Q: The target is homeobox protein HD-3 from Encephalitozoon cuniculi: MSRKESKAPRTRMTAGQTRVLMSFFKDNPFPSTTAREKLSKVLGVGPRTVQIWFQNQRQKARGQAKVSDREEGPRACTGSECLGKLCILACAAISRMEEEAAWNLGH

The starting antibody Fv, numbered sequentially along each chain, is: VH: QVQLVQSGAEVKKPGASVKVSCKGSGYDFTKYFMHWVRQAPGQRLEWIGEILPLPSHTRYNQKFKGRVTLTVDISASTAYMELSSLRSEDTAVYYCARAGIETFALDIWGQGTLVTVSS VL: DVVMTQSPLSLPVTPGEPASISCRSSQSLDDIDGLPVLNWYLQKPGQSPQLLIYGISNRASGVPDRFSGSGSGTDFTLKISRVEAEDVGVYYCMQHSIDSATFGQGTKVEIK

Co-folded model of the target and the binder:
């Protein structure tokens, strides 16, 4: 059972918003928090919507490139049990670093 | 009223640089691309590049890559195009034009700036 | 780069008659970024260009309904149902991809 049953984001970018995001993505597939906030302001969408768009676009580009059939997911915290939010946040940060490193090697 | 007002005509020698300004008024400068387009005498329109002011993001026509730099001063609502290593074939009228994010259409154009390159 | 080719390059017309301008792209605009951007501009003698049609078929504000655009893929058309004297000038099609934008050569419309 999913432990976080959140509403899926209903992101419906316009054609124009998508073109802007695609242009930015080609130069910077991993925008900083500041860059996402600026894009959010210009495009009139939430910063999380921008973040999810970039996450989805990176996944799409990895599938299209077919550079590797291996996708390196985040490693679970070790058997010393994840100690709540701090462990979860640390694991997420490590996973993002691993994703960016893999992108740089395959692109 | 939405307006783009460009700097005045320039006469340059080969090898020099030119920097043309384009001041926008009557709209939110950060919500629109600024494009640069030129027209040599009797020739077609030629796209030079575009800049989105915030976050600053540029695309250039490959023909001009390495010689053109697009910048903005958001506080002055002004875009700049700098073209270096000028040649006689760079003689043209240079236009700025804005484009909305949704249409990507150049709906407002500046009056043009004649740049003449001659020895 | 996407090359845009217009025909005819010169179009003498009689006032009141229809006119048609073709614009072809070197590759399908449907396939570039999935977001086709094809616009039409008019440059009247001695003036800056002005937007006529955006997104293939949408008239810009203030553009008379005698102007219409159509097309898809590689083939696009601007039509003027009844040419008027103020319609003289050079008509340009323009495509905009993420990587670049290119204009056609222009079609000079003039009263014969």
């Amino acid at each position: 059972m999913s432990r976080k049953e959140s509403k899926a984001p209903r992101t419906r970018m316009t054609a124009g918003q998508t073109r802007v995001l695609m242009s930015f993505f080609k130069d910077n597939p991993f925008p900083s928090t500041t860059a996402r906030e600026k894009l959010s302001k210009v495009l009139g969408v939430g910063p999380r919507t921008v973040q999810i768009w970039f996450q989805n676009q990176r996944q799409k580009a990895r599938g299209q490139a077919k550079v590797s059939d291996r996708e390196e997911g985040p490693r679970a915290c070790t058997g010393s049990e994840c100690l709540g939010k701090l462990c979860i946040l640390a694991c997420a940060a490590i996973s993002r670093m691993e994703e960016e490193a893999a992108w740089n090697l395959g692109h | 009223q939405v307006q783009l007002v460009q700097s005045g005509a320039e006469v340059k020698k080969p090898g020099a640089s030119v920097k043309v300004s384009c001041k926008g008024s009557g709209y939110d400068f950060t919500k629109y691309f600024m494009h640069w387009v030129r027209q040599a005498p009797g020739q077609r329109l030629e796209w030079i590049g575009e800049i989105l002011p915030l976050p600053s993001h540029t695309r250039y026509n490959q023909k001009f890559k390495g010689r053109v730099t697009l910048t903005v001063d958001i506080s002055a609502s002004t875009a700049y195009m700098e073209l270096s290593s000028l040649r006689s074939e760079d003689t043209a009228v240079y236009y700025c034009a804005r484009a909305g994010i949704e249409t990507f259409a150049l709906d407002i154009w500046g009056q043009g700036t004649l740049v003449t390159v001659s020895s | 780069d996407v090359v845009m080719t217009q025909s005819p390059l010169s179009l003498p017309v009689t006032p009141g008659e229809p006119a048609s301008i073709s614009c072809r792209s070197s590759q399908s605009l449907d396939d570039i970024d999935g977001l086709p951007v094809l616009n039409w501009y008019l440059q009247k003698p001695g003036q800056s260009p002005q937007l006529l049609i955006y997104g293939i078929s949408n008239r810009a504000s203030g553009v008379p309904d005698r102007f219409s655009g159509s097309g898809s893929g590689t083939d696009f058309t601007l039509k003027i149902s009844r040419v008027e004297a103020e319609d003289v000038g050079v008509y340009y099609c323009m495509q905009h991809s993420i990587d670049s934008a290119t204009f056609g050569q222009g079609t000079k419309v003039e009263i014969k």

A: All structures here, and the effects of every replacement, are inferred by computation rather than measured.

Q: What comes of heavy-chain P55N in CDR-H2 with light-chain H96Y in CDR-L3?

A: The pair makes a far poorer predicted binder and is dropped. Heavy-chain Pro55 rests against target Phe24, Lys38 and Leu39, and the backbone of light-chain His96 hydrogen-bonds to target Arg19. The variant cannot be placed reliably, and neither replacement can be blamed alone.

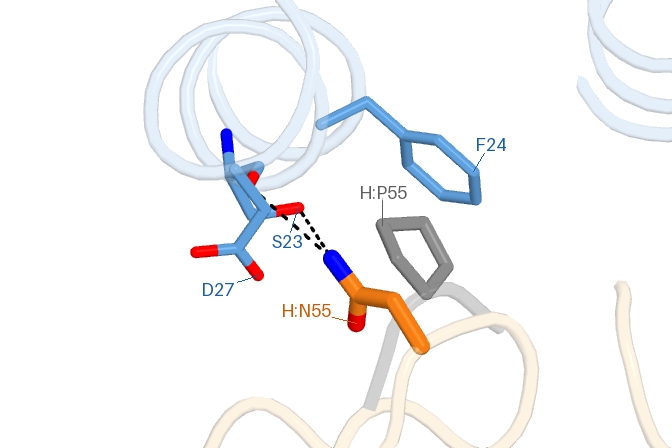
Heavy-chain P55N near target Ser23, Phe24 and Asp27, with the old binder overlaid on the new pose: old side chain gray, new orange, target residues blue. Throughout, dashed lines are the polar contacts of just the one model drawn; the text counts only contacts that most of the models share.

Q: And light-chain I98V, in CDR-L3?

A: Predicted affinity hardly moves, so the parent sequence stays. Isoleucine touches target Met22, Ser23 and Lys26; the shorter valine keeps the first two and trades Lys26 for Arg19.

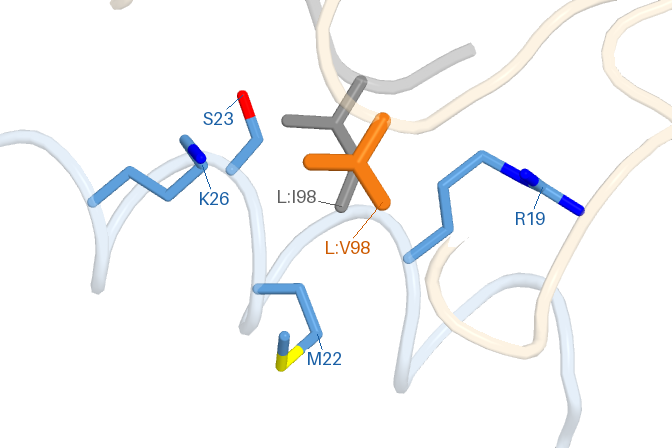
Light-chain I98V beside target Arg19, Met22, Ser23 and Lys26.

Q: What about heavy-chain H57W in CDR-H2 plus light-chain D33E in CDR-L1?

A: Modelled binding is about the same, and neither is kept. Tryptophan still meets target Ser23 and Phe24 but lacks histidine's hydrogen bonds to Ser23. Light-chain Glu33 gives up aspartate's salt bridge with target Arg19 for contacts with target Trp103 and Asn104.

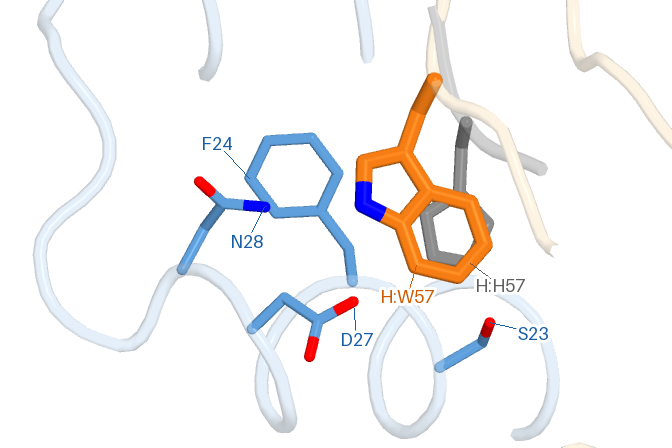
Heavy-chain H57W beside target Ser23, Phe24 and Asp27.

Q: How does heavy-chain F104Y, in CDR-H3, fare?

A: It is predicted to diminish binding and is discarded. Phenylalanine lies against target Gly16 and Arg19, tyrosine against Arg19 only, and light-chain His96 loses its hydrogen bond to that arginine. The added hydroxyl may fit poorly against this helix.

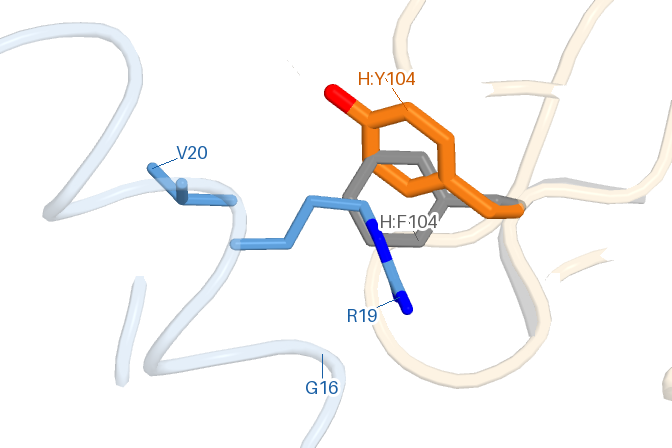
Heavy-chain F104Y with target Gly16, Arg19 and Val20.

Q: And heavy-chain E102N, in the same loop?

A: Predicted affinity is much lower, so glutamate stays. Asparagine preserves the hydrogen bond to target Thr14 but not the packing against it. Glutamate's reach or charge probably matters.

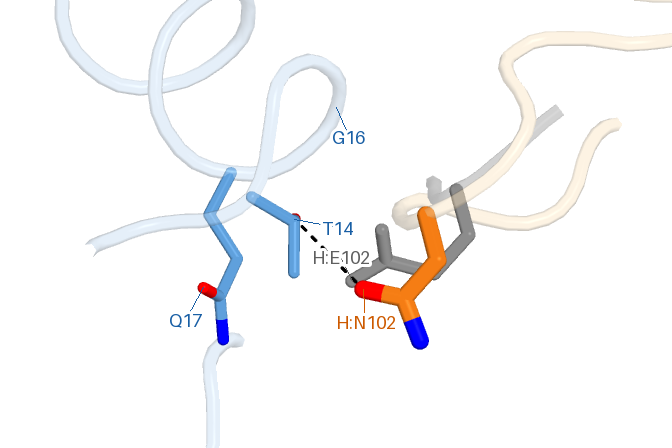
Heavy-chain E102N near target Thr14, Gly16 and Gln17.

Q: What does light-chain H96D do?

A: The modelled interface deteriorates sharply, and histidine remains. Aspartate retains the backbone hydrogen bond to target Arg19 and adds a salt bridge, but the antibody shifts and heavy-chain Arg59 loses its hydrogen bonds to target Ser23. The local gain seems to cost the wider fit.

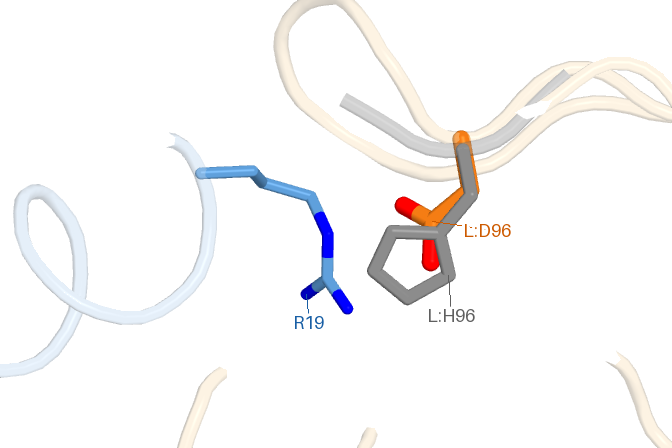
Light-chain H96D and target Arg19, with the old binder overlaid on the new pose.

Q: Next is heavy-chain L52V in CDR-H2 with light-chain S97D in CDR-L3. The result?

A: This variant is far less likely to bind, by the model, and is set aside. Heavy-chain Leu52 contacts target Val42, while light-chain Ser97 only grazes target Arg19. With no dependable structure for the variant, the cause is unresolved.

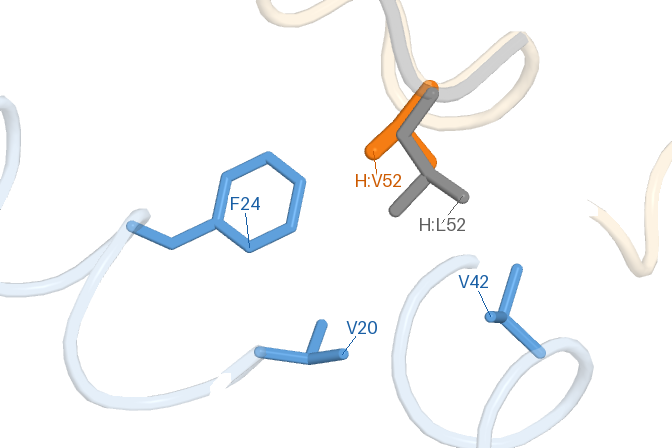
Heavy-chain L52V near target Val20, Phe24 and Val42.

Q: And heavy-chain R59H in CDR-H2 with light-chain S97Y?

A: Predicted affinity is far lower, so neither carries forward. Heavy-chain Arg59 hydrogen-bonds to target Ser23 and pairs with target Asp27. Histidine may fall short of them, or tyrosine may crowd the serine's site, but the new arrangement is too uncertain to tell.

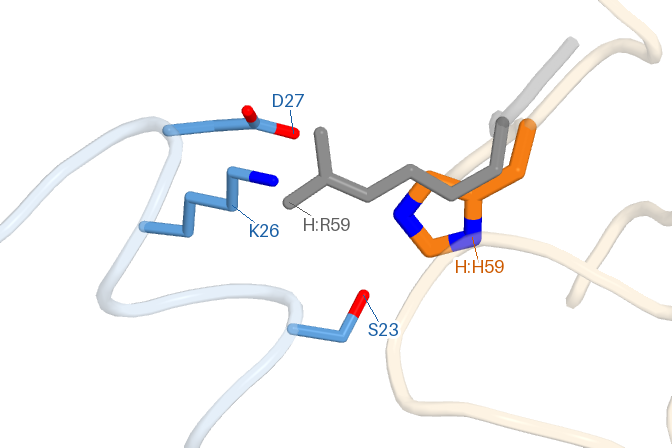
Heavy-chain R59H with target Ser23, Lys26 and Asp27.

Q: What of heavy-chain I101Y in CDR-H3 with light-chain L35W in CDR-L1?

A: Together they are predicted to diminish binding greatly, and the parent sequence stands. Heavy-chain Ile101 sits on target Val20, Val42 and Leu43, and light-chain Leu35 on target Ala15 and Arg19. Both become bulkier, but no trustworthy complex emerges to show which is responsible.

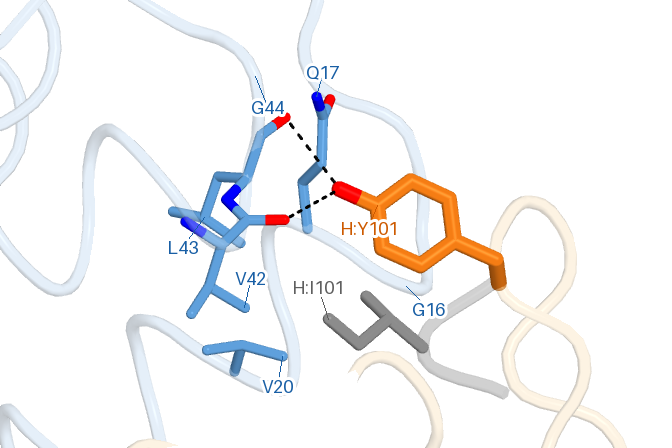
Heavy-chain I101Y near target Val20, Val42 and Leu43.

Q: How about heavy-chain T103N and F104W, neighbours in CDR-H3?

A: The modelled interface improves slightly, and both enter the parent sequence. Heavy-chain position 103 makes no consistent target contact before or after. Tryptophan stays on target Arg19 but leaves Gly16, and several contacts elsewhere disappear. The contacts do not explain the gain, and neither replacement can take sole credit.

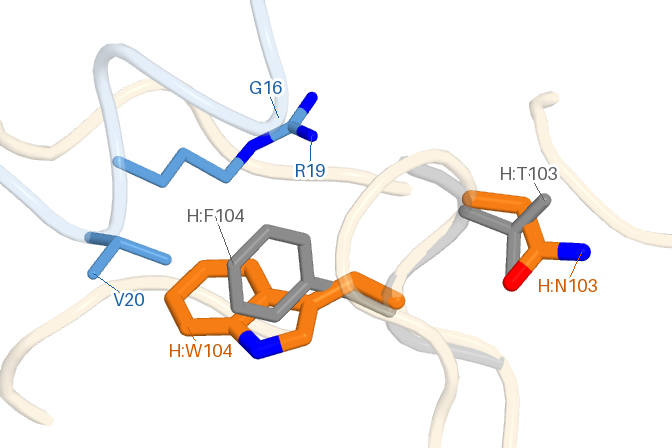
Heavy-chain F104W and T103N with target Gly16, Arg19 and Val20.

Q: What follows from heavy-chain L54D and R59A, both in CDR-H2?

A: Predicted affinity is roughly level, and neither is adopted. Aspartate keeps leucine's contact with target Lys38 and adds a salt bridge, while alanine forfeits arginine's bridge to target Asp27. The effects may cancel.

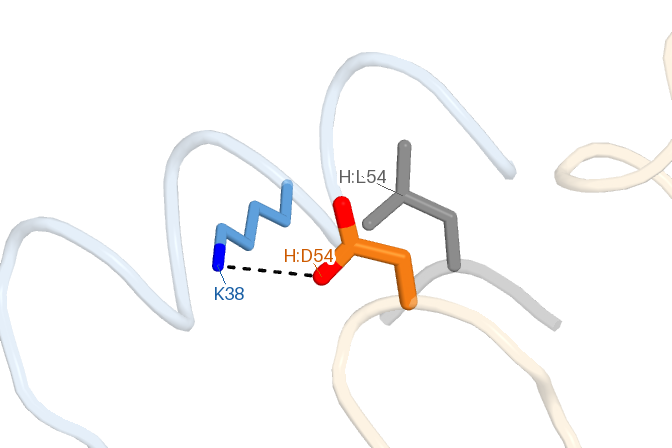
Heavy-chain L54D beside target Lys38.

Q: And heavy-chain F33Y, in CDR-H1?

A: This is a better predicted binder and becomes the parent sequence. Either ring rests on target Val20, so the benefit may be indirect: heavy-chain His57 switches its hydrogen bonding from target Ser23 to Asp27, and light-chain Val37 gains contact with target Arg19.

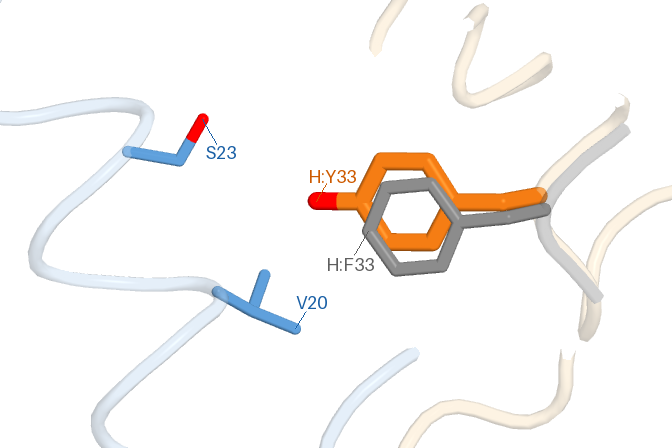
Heavy-chain F33Y near target Val20 and Ser23.

Q: The next step pairs heavy-chain K31W in CDR-H1 with light-chain I98T. How does it go?

A: The variant is a much poorer predicted binder and is dropped. Tryptophan exchanges lysine's hydrogen bond to the target Lys41 backbone for broader packing, on target Ser2, Arg3, Lys41 and Val42. Threonine keeps isoleucine's partners and adds a hydrogen bond to target Lys26. These contacts give no clear reason for so large a fall.

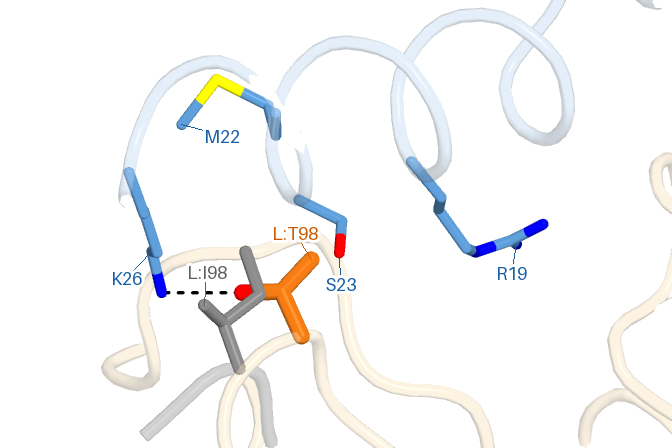
Light-chain I98T with target Met22, Ser23 and Lys26.

Q: What about light-chain I98D alone?

A: Modelled binding is essentially unchanged, and isoleucine stays. Aspartate lets go of target Met22, Ser23 and Lys26, which suggests that this packing is dispensable or offset by gains elsewhere.

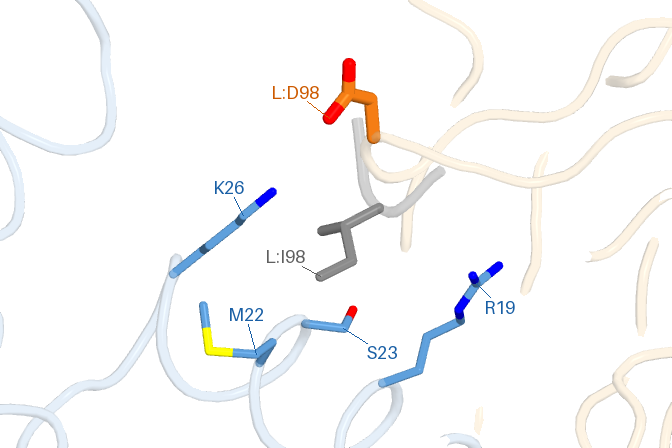
Light-chain I98D near target Met22, Ser23 and Lys26.

Q: And heavy-chain E102S?

A: It is less likely to bind, by the model, and is not kept. Glutamate hydrogen-bonds to target Thr14 and, through its backbone, to target Arg19; serine merely brushes target Gly16 and Arg19. As with asparagine, a shorter, neutral side chain appears inadequate.

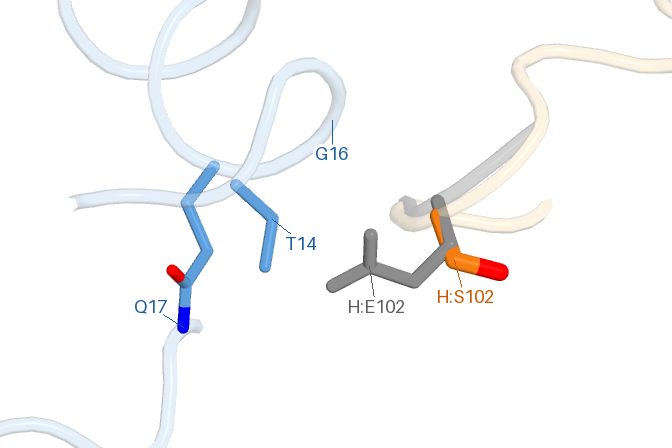
Heavy-chain E102S with target Thr14, Gly16 and Gln17.

Q: What happens with heavy-chain P55V?

A: It is predicted to boost binding and joins the parent sequence. Valine covers target Phe24, Lys38 and Leu39 as proline does, while heavy-chain Leu52 and Leu54 gain contact with target Val42. Removing proline's constraint while staying nonpolar may let the loop settle more closely.

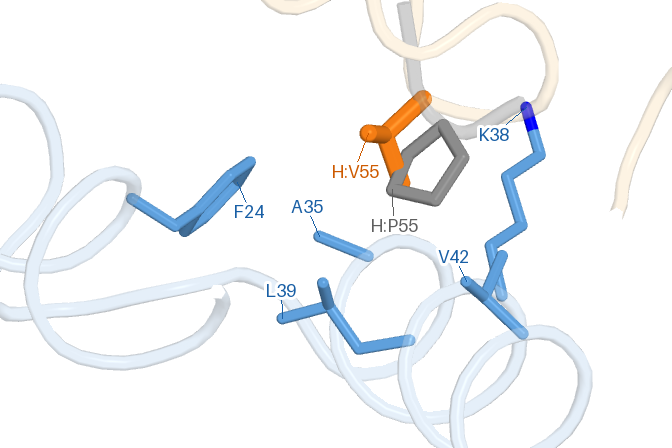
Heavy-chain P55V among target Phe24, Lys38, Leu39 and Val42.

Q: How does heavy-chain K31D compare?

A: Predicted affinity holds about steady, and lysine remains. Aspartate loses the hydrogen bond to the target Lys41 backbone and finds no stable partner, so that bond appears to contribute little.

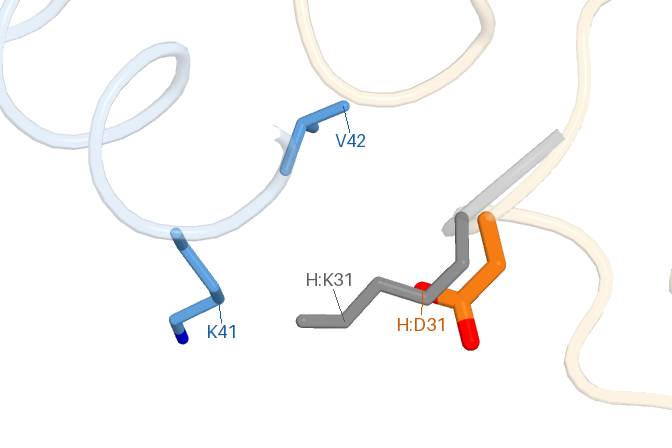
Heavy-chain K31D near target Lys41 and Val42.

Q: And heavy-chain I101Y by itself?

A: The modelled interface is about as good as before, so isoleucine is retained. Tyrosine keeps target Val20, Val42 and Leu43, reaches Gly16 and Gln17, and hydrogen-bonds to the Leu43 backbone. This tolerance casts suspicion on light-chain L35W in the earlier pair, although the parent sequence has since changed.

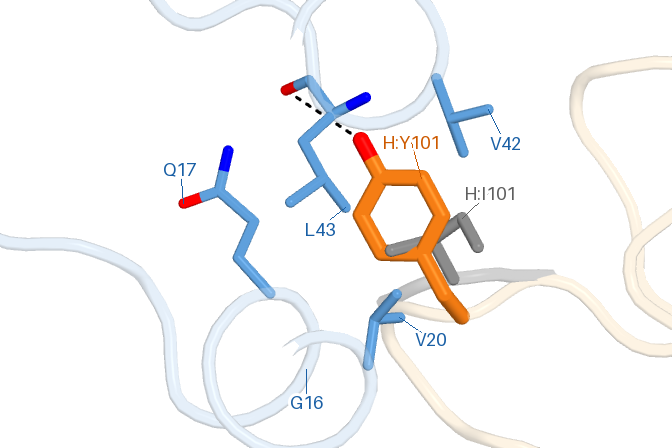
Heavy-chain I101Y with target Gly16, Gln17, Val20, Val42 and Leu43.

Q: Which design is best overall?

A: The one carrying heavy-chain F33Y, P55V, T103N and F104W, a far better predicted binder than the starting antibody: VH: QVQLVQSGAEVKKPGASVKVSCKGSGYDFTKYYMHWVRQAPGQRLEWIGEILPLVSHTRYNQKFKGRVTLTVDISASTAYMELSSLRSEDTAVYYCARAGIENWALDIWGQGTLVTVSS VL: DVVMTQSPLSLPVTPGEPASISCRSSQSLDDIDGLPVLNWYLQKPGQSPQLLIYGISNRASGVPDRFSGSGSGTDFTLKISRVEAEDVGVYYCMQHSIDSATFGQGTKVEIK

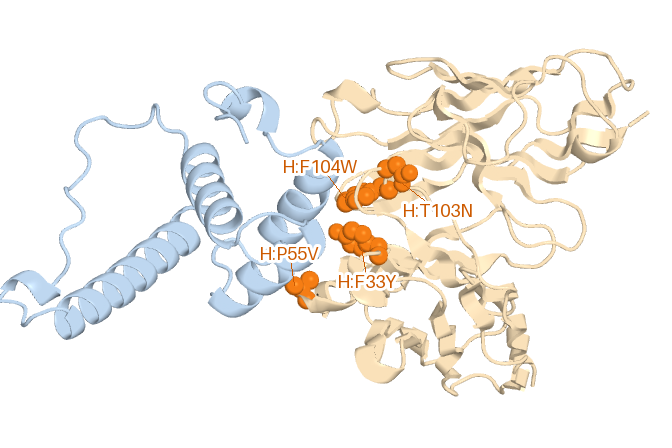
The whole final complex, target pale blue and binder pale orange, with side chains that differ from the start as orange spheres.

Q: What does this target want from a binder?

A: The predictions favor nonpolar cover for target Val20, Phe24, Leu39, Val42 and Leu43, supplied by heavy-chain Tyr33, Leu52, Val55 and Ile101. They also favor the long, acidic heavy-chain Glu102 beside target Thr14. Against target Arg19, heavy-chain position 104 does better with phenylalanine, or with tryptophan alongside Asn103, than with tyrosine. Heavy-chain His57 and Arg59 provide polar partners for target Ser23 and Asp27, though each can be replaced in some pairings. Light-chain Asp99 pairs with target Lys26 but is never varied.

Heavy-chain position 31 tolerates aspartate, heavy-chain 101 tyrosine, and light-chain 98 valine or aspartate. The predictions disfavor short, neutral residues at heavy-chain 102, and every variant altering light-chain His96 or Ser97 fares badly, although only H96D is seen alone. An added salt bridge or hydrogen bond does not by itself mean higher predicted affinity.